# Designing a minibinder against yeast Mnd1

The target is meiotic nuclear division protein 1 (Mnd1) from Saccharomyces, a partner of Hop2 in meiotic recombination. Its site is a helical stretch rich in hydrophobic side chains, with adjoining loops and a chain end that carries several acidic residues. Every structure and outcome here is a computational prediction, and none comes from an assay.

Target sequence: MIVKELVQQMIDEDGVISVEKCGNINIYWCFKNQTLQTLYDSSEKLKKQIQETESDIAISKRELEKTLETGRRKKFTVGQKSYSRDVLIEKRKKVQEEIKKKSTSLQKIESIRWDGAKIQENKQRVHLKKGQLEKITDNIEILVDYLYKKFFLQPEQIRKEFGIPEEFEELTDI

Starting binder: MRELKEVIEALIEQLEQRMSTLEEIFKEAMILIELRLSSDDVDEEKREELEELKKKIKKLFEDAMEDFREVLRDLREILES

A model of the two together, with the target as the first chain:
Amino acid sequence: MIVKELVQQMIDEDGVISVEKCGNINIYWCFKNQTLQTLYDSSEKLKKQIQETESDIAISKRELEKTLETGRRKKFTVGQKSYSRDVLIEKRKKVQEEIKKKSTSLQKIESIRWDGAKIQENKQRVHLKKGQLEKITDNIEILVDYLYKKFFLQPEQIRKEFGIPEEFEELTDI
Amino acid sequence: MRELKEVIEALIEQLEQRMSTLEEIFKEAMILIELRLSSDDVDEEKREELEELKKKIKKLFEDAMEDFREVLRDLREILES
Repeated sequence: MIVKELVQQMIDEDGVISVEKCGNINIYWCFKNQTLQTLYDSSEKLKKQIQETESDIAISKRELEKTLETGRRKKFTVGQKSYSRDVLIEKRKKVQEEIKKKSTSLQKIESIRWDGAKIQENKQRVHLKKGQLEKITDNIEILVDYLYKKFFLQPEQIRKEFGIPEEFEELTDI
Repeated sequence: MRELKEVIEALIEQLEQRMSTLEEIFKEAMILIELRLSSDDVDEEKREELEELKKKIKKLFEDAMEDFREVLRDLREILES
């Protein structure tokens, strides 16, 4: 029973066994060469594909070598060091970016030079900011006094423990 | 006599020193409050008072630091103009 099923599968699905009817008897035979032919055909197809792929790779390598030889592999001497084209391109980009940054900064400085009106305007702005700094410093003093009252500490003790100077240095005169 | 840019740079340095001092004051204030909260004789009413004090000090610190940061930003903007 199991052998019959396997033989039928080999007839139907694999094509390995051929059947010929002779009277009331079925004759089964196996064409070994048919299995080998299938494997041979598959092998030859893959072999051809490999050859084509290898040829494409070789062509691509030749074109890459031409491109590298005509330009990209040439080394250039700067001072006593030899650099490849790719390294020099990267160095040039970095130098160009730095030059652009410095040129923009210089142009900005030159185009907004502080004339007399600008100096006076900025003096007034600095005066306002100095006043704000003094106000914020008063808030520090309020906080210290608040801590003294809440914790029954002396202001000198708090200033010493926190590293707060007895008096803050006066803000720079304008 | 002094160039205005040198004055601005000096003010920035002084501002940064005062910010650092304020941070130290805040740290020590928080330590003092936590020590008091860890006392055995703190009842619930006192605990609520200390928590409210902690909140007030934190707000005072945050407001002052924000004001310092605003002034610092403005001084740097003037210096770059």

The binder has two helices and 81 residues, and every residue numbered above 100 belongs to the target. Each trial is compared with the working design, the best so far.

## 1. Positions 14 and 29

In the first helix, Q14 hydrogen-bonds to E170 and T172, while A29 touches L147. What do Q14->S and A29->V do to binding? They weaken it sharply in the prediction, leaving no reliable pose. Serine may be too short to reach glutamine's partners, though valine could share the blame.

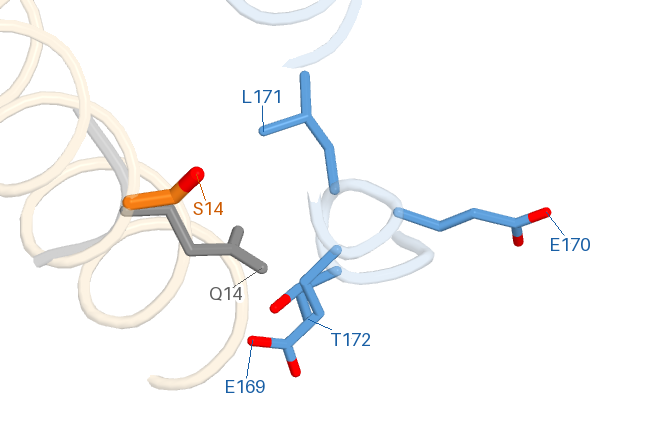
Q14->S is overlaid on the earlier pose near E170 and T172, with the old side chain gray, the new one orange and target residues blue. The close-ups each come from a single predicted structure, whose polar contacts are dashed; only those that persist from model to model count as bonds in the text.

## 2. Position 68

F68, in the second helix, lies against L133, I136 and I140. With F68->M, does binding increase, decrease or stay unchanged? It is predicted to stay about the same. Methionine loses L133 but keeps both isoleucines, so a flexible hydrophobic side chain apparently suffices.

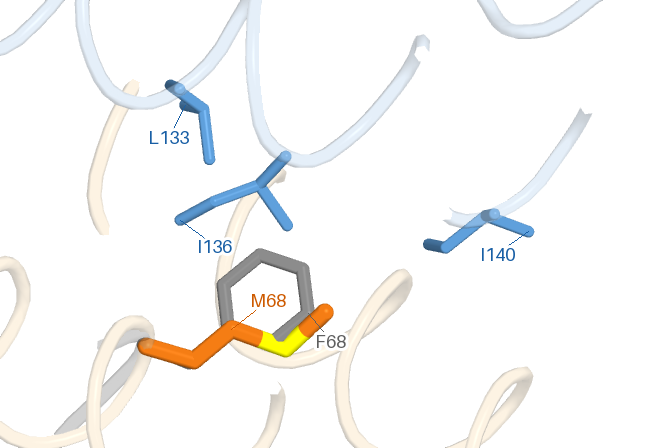
F68->M is shown with L133, I136 and I140.

## 3. Positions 14 and 21

Q14 bonds to the target's tail, and T21 touches I164 and F168. Would you call Q14->T with T21->V a gain or a loss? Seemingly a large loss, with no dependable pose computed. Shortening Q14 is again a suspect, but again it is not tested alone.

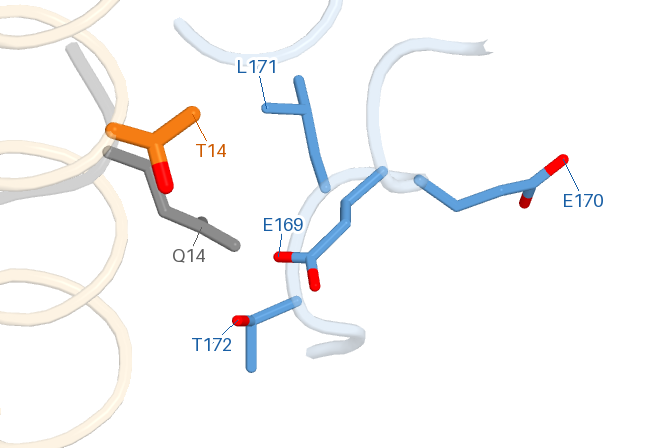
Q14->T is shown near E170, L171 and T172.

## 4. Position 64

A64, in the second helix, only grazes I136. What's the likely effect of A64->S? A predicted gain in binding, so it is kept. Serine hydrogen-bonds to N139 and the pose shifts. Giving this polar target residue a partner plausibly explains the gain.

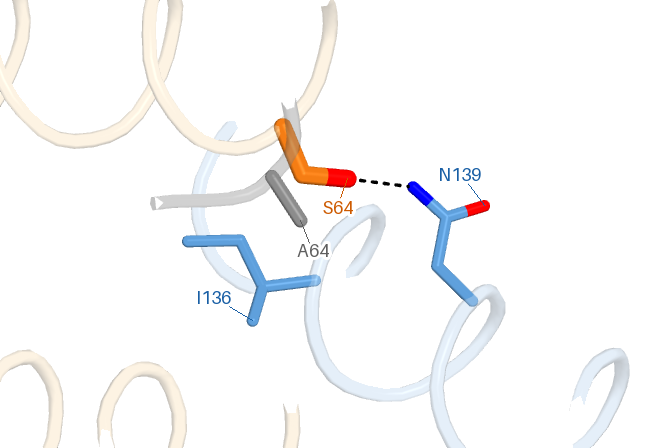
A64->S is shown with I136 and N139.

## 5. Positions 4, 5 and 10

L4 nestles among W114, N122, K123 and I174, K5 touches W114, and A10 touches T172. What do L4->K, K5->S and A10->T do to binding? They weaken it in the model. K4 only brushes I119, S5 has no lasting contact, and T10 hardly reaches T172. Losing the hydrophobic packing around W114 is a likely cause.

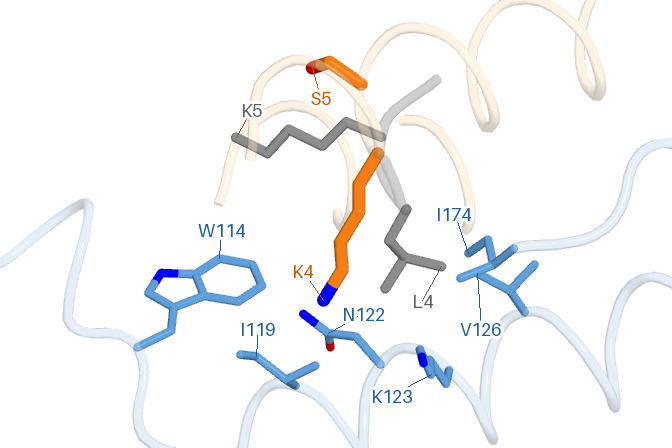
L4->K and K5->S are shown with W114, N122, K123 and I174.

## 6. Position 74

D74, in the second helix, forms a salt bridge with K129. Does D74->E raise binding, lower it or leave it alone? It lowers predicted binding. The salt bridge survives, and elsewhere L11 loses T172 while F68 gains I136. These contacts offer no clear explanation.

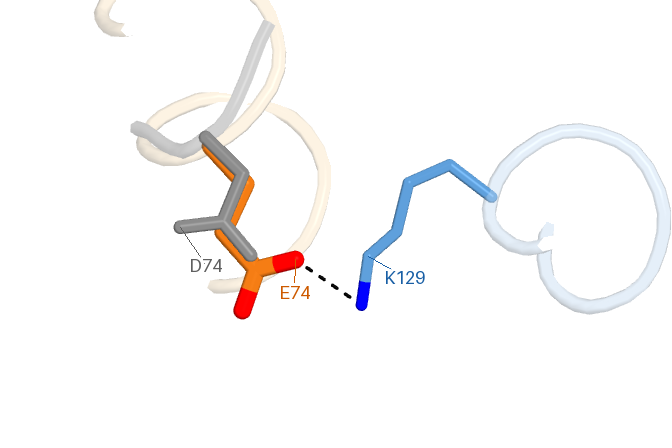
D74->E is shown with K129.

## 7. Positions 15, 18, 22 and 74

L15 touches L133, R18 hydrogen-bonds to T137 and the E169 backbone, L22 meets N139, I140 and L143, and D74 pairs with K129. Are L15->A, R18->T, L22->W and D74->S together a gain or a loss? A loss, by the prediction. A15 and W22 keep the same neighbors, but R18's hydrogen bonds and D74's salt bridge vanish, which may account for it.

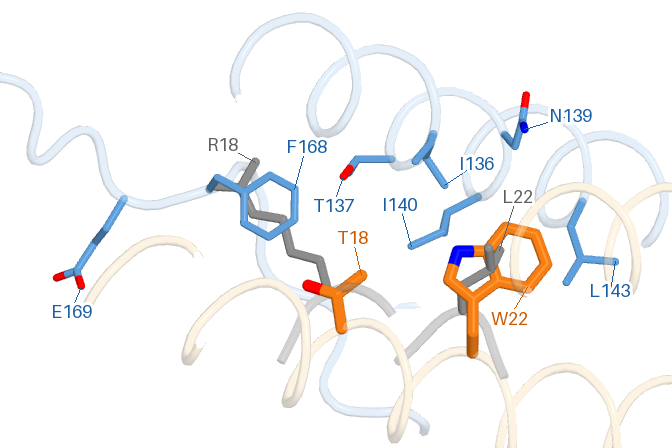
L22->W and R18->T are shown with T137, I140, L143 and E169.

## 8. Positions 21 and 71

T21 now touches I140 and I164, and V71 meets K129, Q132 and L133. What's the likely effect of T21->F with V71->I? Binding is expected to improve, and both carry forward. I71 keeps valine's partners, while F21 spreads across G163, I164, P165 and F168. A broad ring probably covers this nonpolar loop better, though neither substitution is isolated.

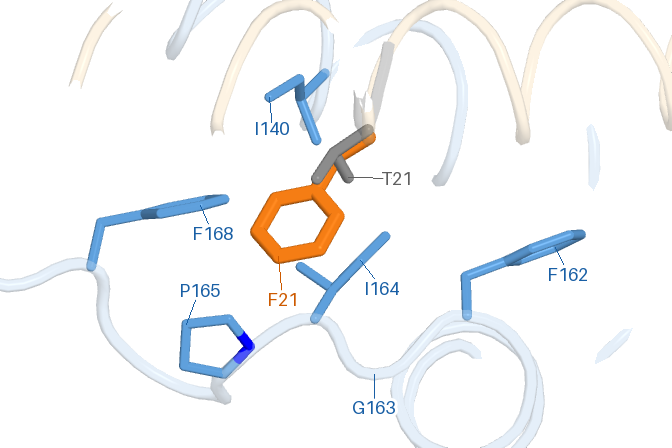
T21->F is shown with G163, I164, P165 and F168.

## 9. Positions 10, 24, 25 and 28

A10 touches T172. E24, I25 and E28 all touch F162, and I25 also meets L143 and I164. What do A10->R, E24->N, I25->L and E28->L do to binding? They strengthen it in the model, and all four stay. R10 forms a salt bridge with E169, N24 keeps F162, L25 adds I140 and V144, and L28 adds L147. Charge pairing and less acid beside a hydrophobic patch may both help.

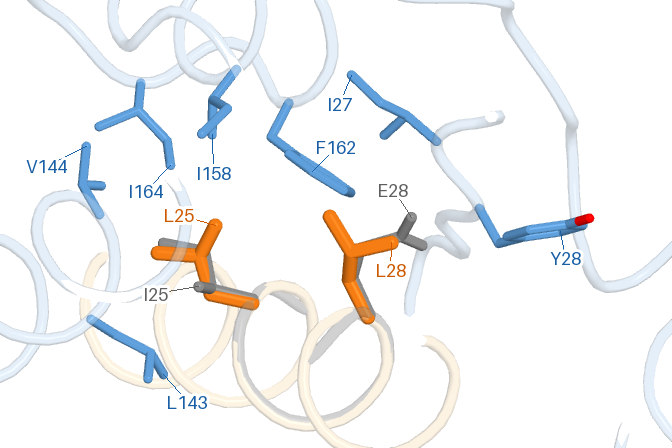
I25->L and E28->L are shown near L143, V144 and F162, with the old binder overlaid on the new pose.

## 10. Positions 1, 18 and 38

M1 touches R113 and W114, R18 bridges T137 and E169, and S38 has no regular partner. With M1->I, R18->L and S38->Y, does binding rise, fall or hold? Predicted binding falls steeply, and no trustworthy pose emerges. Leucine's side chain cannot make arginine's hydrogen bonds, which is one possible cause.

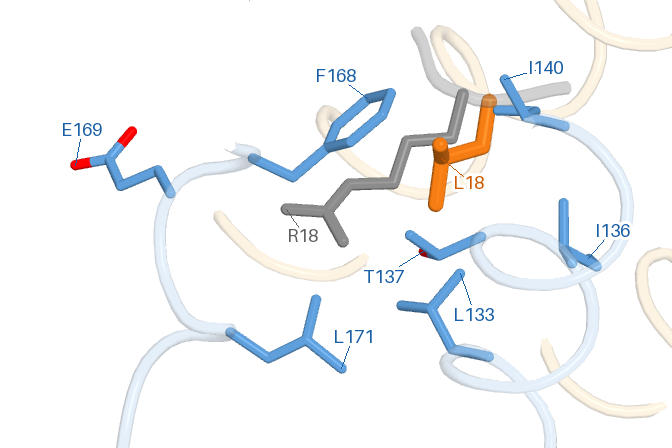
R18->L is overlaid on the earlier pose near T137, F168 and E169.

## 11. Positions 11, 14, 28 and 81

L11 touches K130, L171 and T172, Q14 bonds to the tail, L28 meets L147 and F162, and S81 bonds to W114. Would you expect a gain or a loss from L11->P, Q14->S, L28->S and S81->A? A heavy loss is computed. The hydrogen bonds at 14 and 81 disappear, P11 loses L171 and T172, and S28 loses L147. Proline may also distort the first helix.

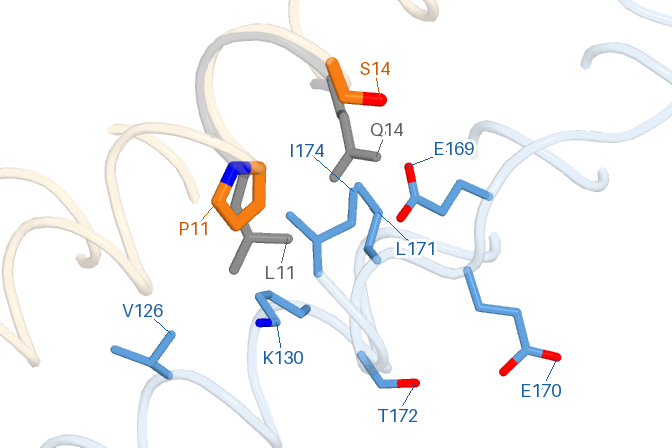
L11->P and Q14->S are shown with K130, L171, T172 and I174.

## 12. Positions 25 and 60

L25 sits among I140, L143, V144, F162 and I164, while L60 touches N139 and I142. What's the likely effect of L25->A with L60->Y? A large predicted loss. The pose shifts, and although Y60 bonds to the N139 backbone, A25 only skims its neighbors. Alanine probably leaves this hydrophobic pocket underfilled.

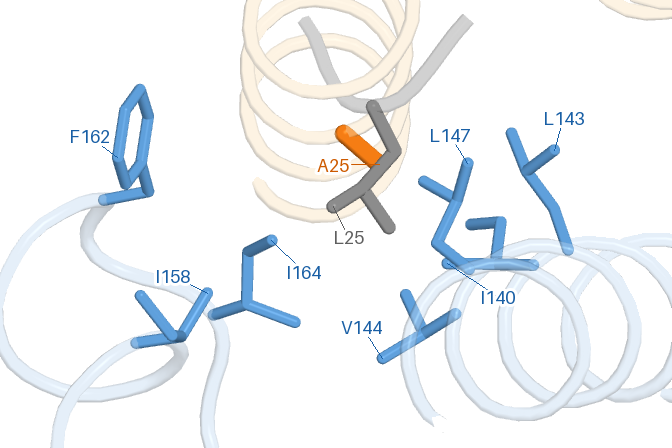
L25->A is shown with I140, L143, V144, F162 and I164.

## 13. Positions 1, 22, 36 and 70

M1 touches R113 and W114, L22 meets N139, I140 and L143, R36 rests on F151, and E70 pairs with K129. What do M1->E, L22->D, R36->M and E70->N do to binding? They greatly weaken it in the model. E1 and M36 stay in contact, but N70 loses the salt bridge and D22 keeps only I140. A charge against this nonpolar surface is probably costly.

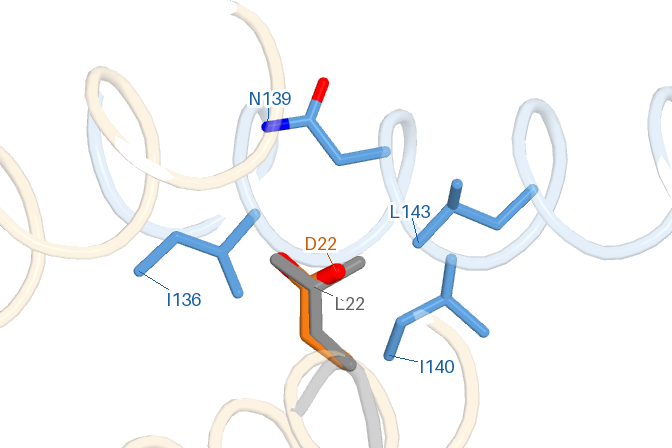
L22->D is shown with N139, I140 and L143.

## 14. Positions 18 and 70

R18 bonds to T137 and E169 and touches I140 and F168, while E70 pairs with K129. Do R18->A and E70->T increase binding, decrease it or leave it unchanged? The prediction is a steep decrease. A18 keeps only F168, and T70 loses contact. Three different replacements of R18 have now fared poorly, always alongside other substitutions, suggesting that its reach and hydrogen bonds matter.

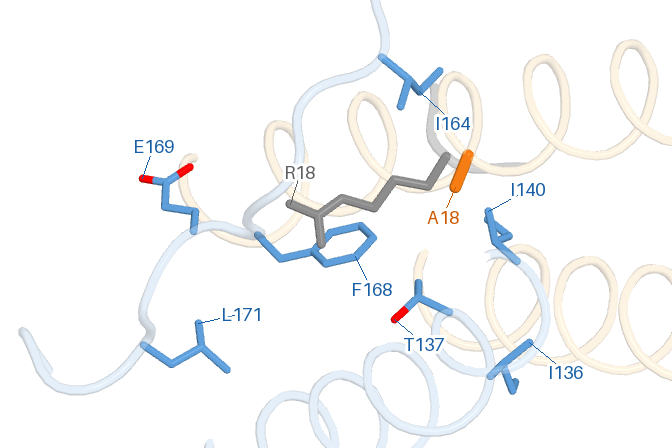
R18->A is shown with T137, I140, F168 and E169.

## 15. Position 36

R36, late in the first helix, rests on F151. Is R36->V a gain or a loss? Seemingly neither, as predicted binding holds steady and the working design stands. Valine scarcely reaches F151, so this contact appears to contribute little.

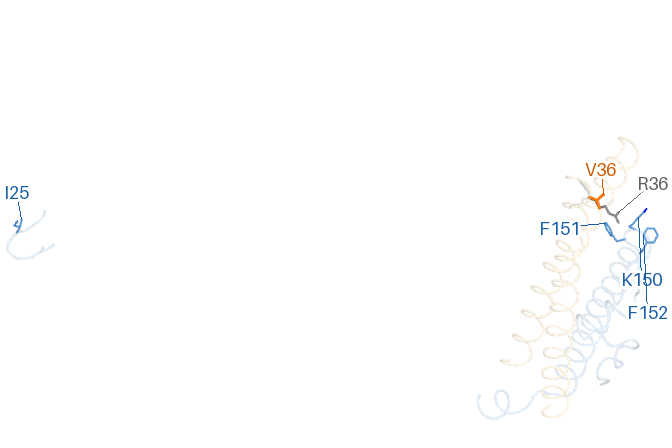
R36->V is shown with K150, F151 and F152.

## 16. Positions 15, 21 and 75

L15 touches L133, F21 covers I140 and the loop around I164, and L75 touches K129. What's the likely effect of L15->A, F21->Y and L75->Q? A predicted gain, and all three are adopted. Y21 keeps the ring's contacts and adds a hydrogen bond to the G163 backbone. Q75 adds V126, and L11 reaches L133 as A15 recedes. The new bond may help, but its share is unknown.

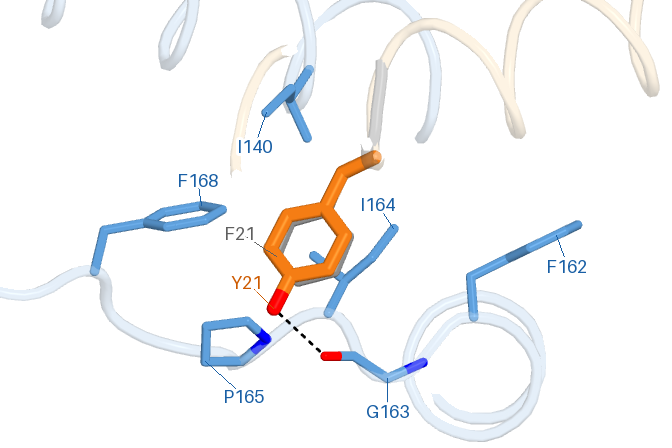
F21->Y is shown with G163, I164, P165 and F168.

## 17. Position 8

I8, early in the first helix, leans on V126. What does I8->V do to binding? Nothing notable in the prediction, so I8 stays. Valine only grazes V126, suggesting that close packing here is not essential.

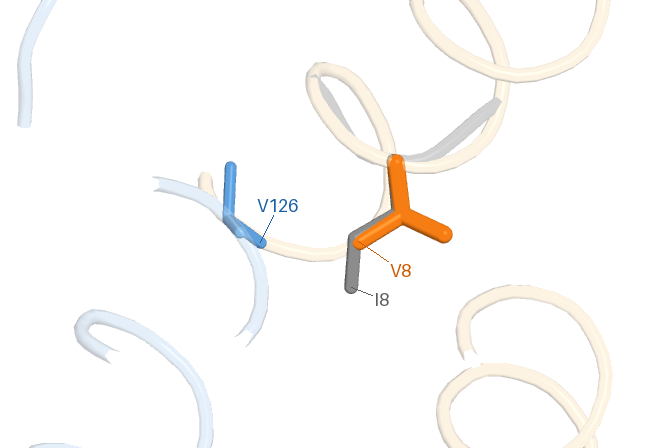
I8->V is shown with V126.

## What this target wants

The best design combines trials 4, 8, 9 and 16, and is predicted to bind far better than the start, with a confidently modelled interface.

Final binder: MRELKEVIERLIEQAEQRMSYLENLFKLAMILIELRLSSDDVDEEKREELEELKKKIKKLFEDSMEDFREILRDQREILES

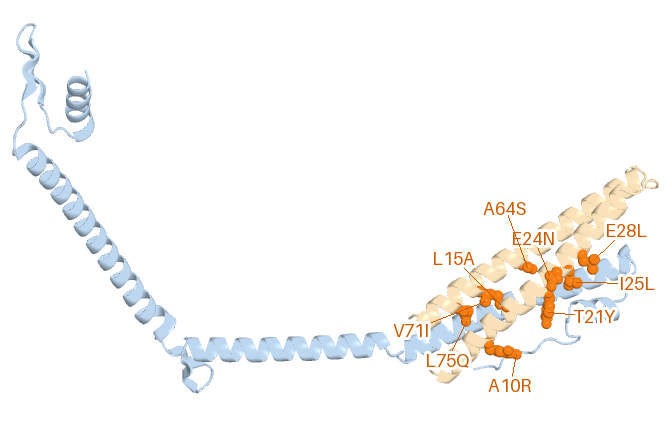
The final complex shows the target in pale blue and the binder in pale orange, with side chains that differ from the start as orange spheres.

The predictions favor a hydrophobic face along the binder's first helix: L4 by W114, L11 by L133 and L171, L22 on I140 and L143, and L25 and L28 by F162. Position 21 suits an aromatic ring, with tyrosine also able to bond to the G163 backbone.

They also favor well-placed polar partners: R18 for T137 and the E169 backbone, R10 for the E169 side chain, and S64 for N139. Position 74 does better with aspartate than glutamate, and pairs with R125 in the final model. Positions 8, 36 and 68 tolerate the single substitutions tried.

The predictions argue against charge at 4 or 22, proline at 11, alanine at 25, and replacing R18 or E70. Shortening Q14 also looks risky, although it is not among the final model's contacts. These warnings come from combined substitutions, so each remains an inference.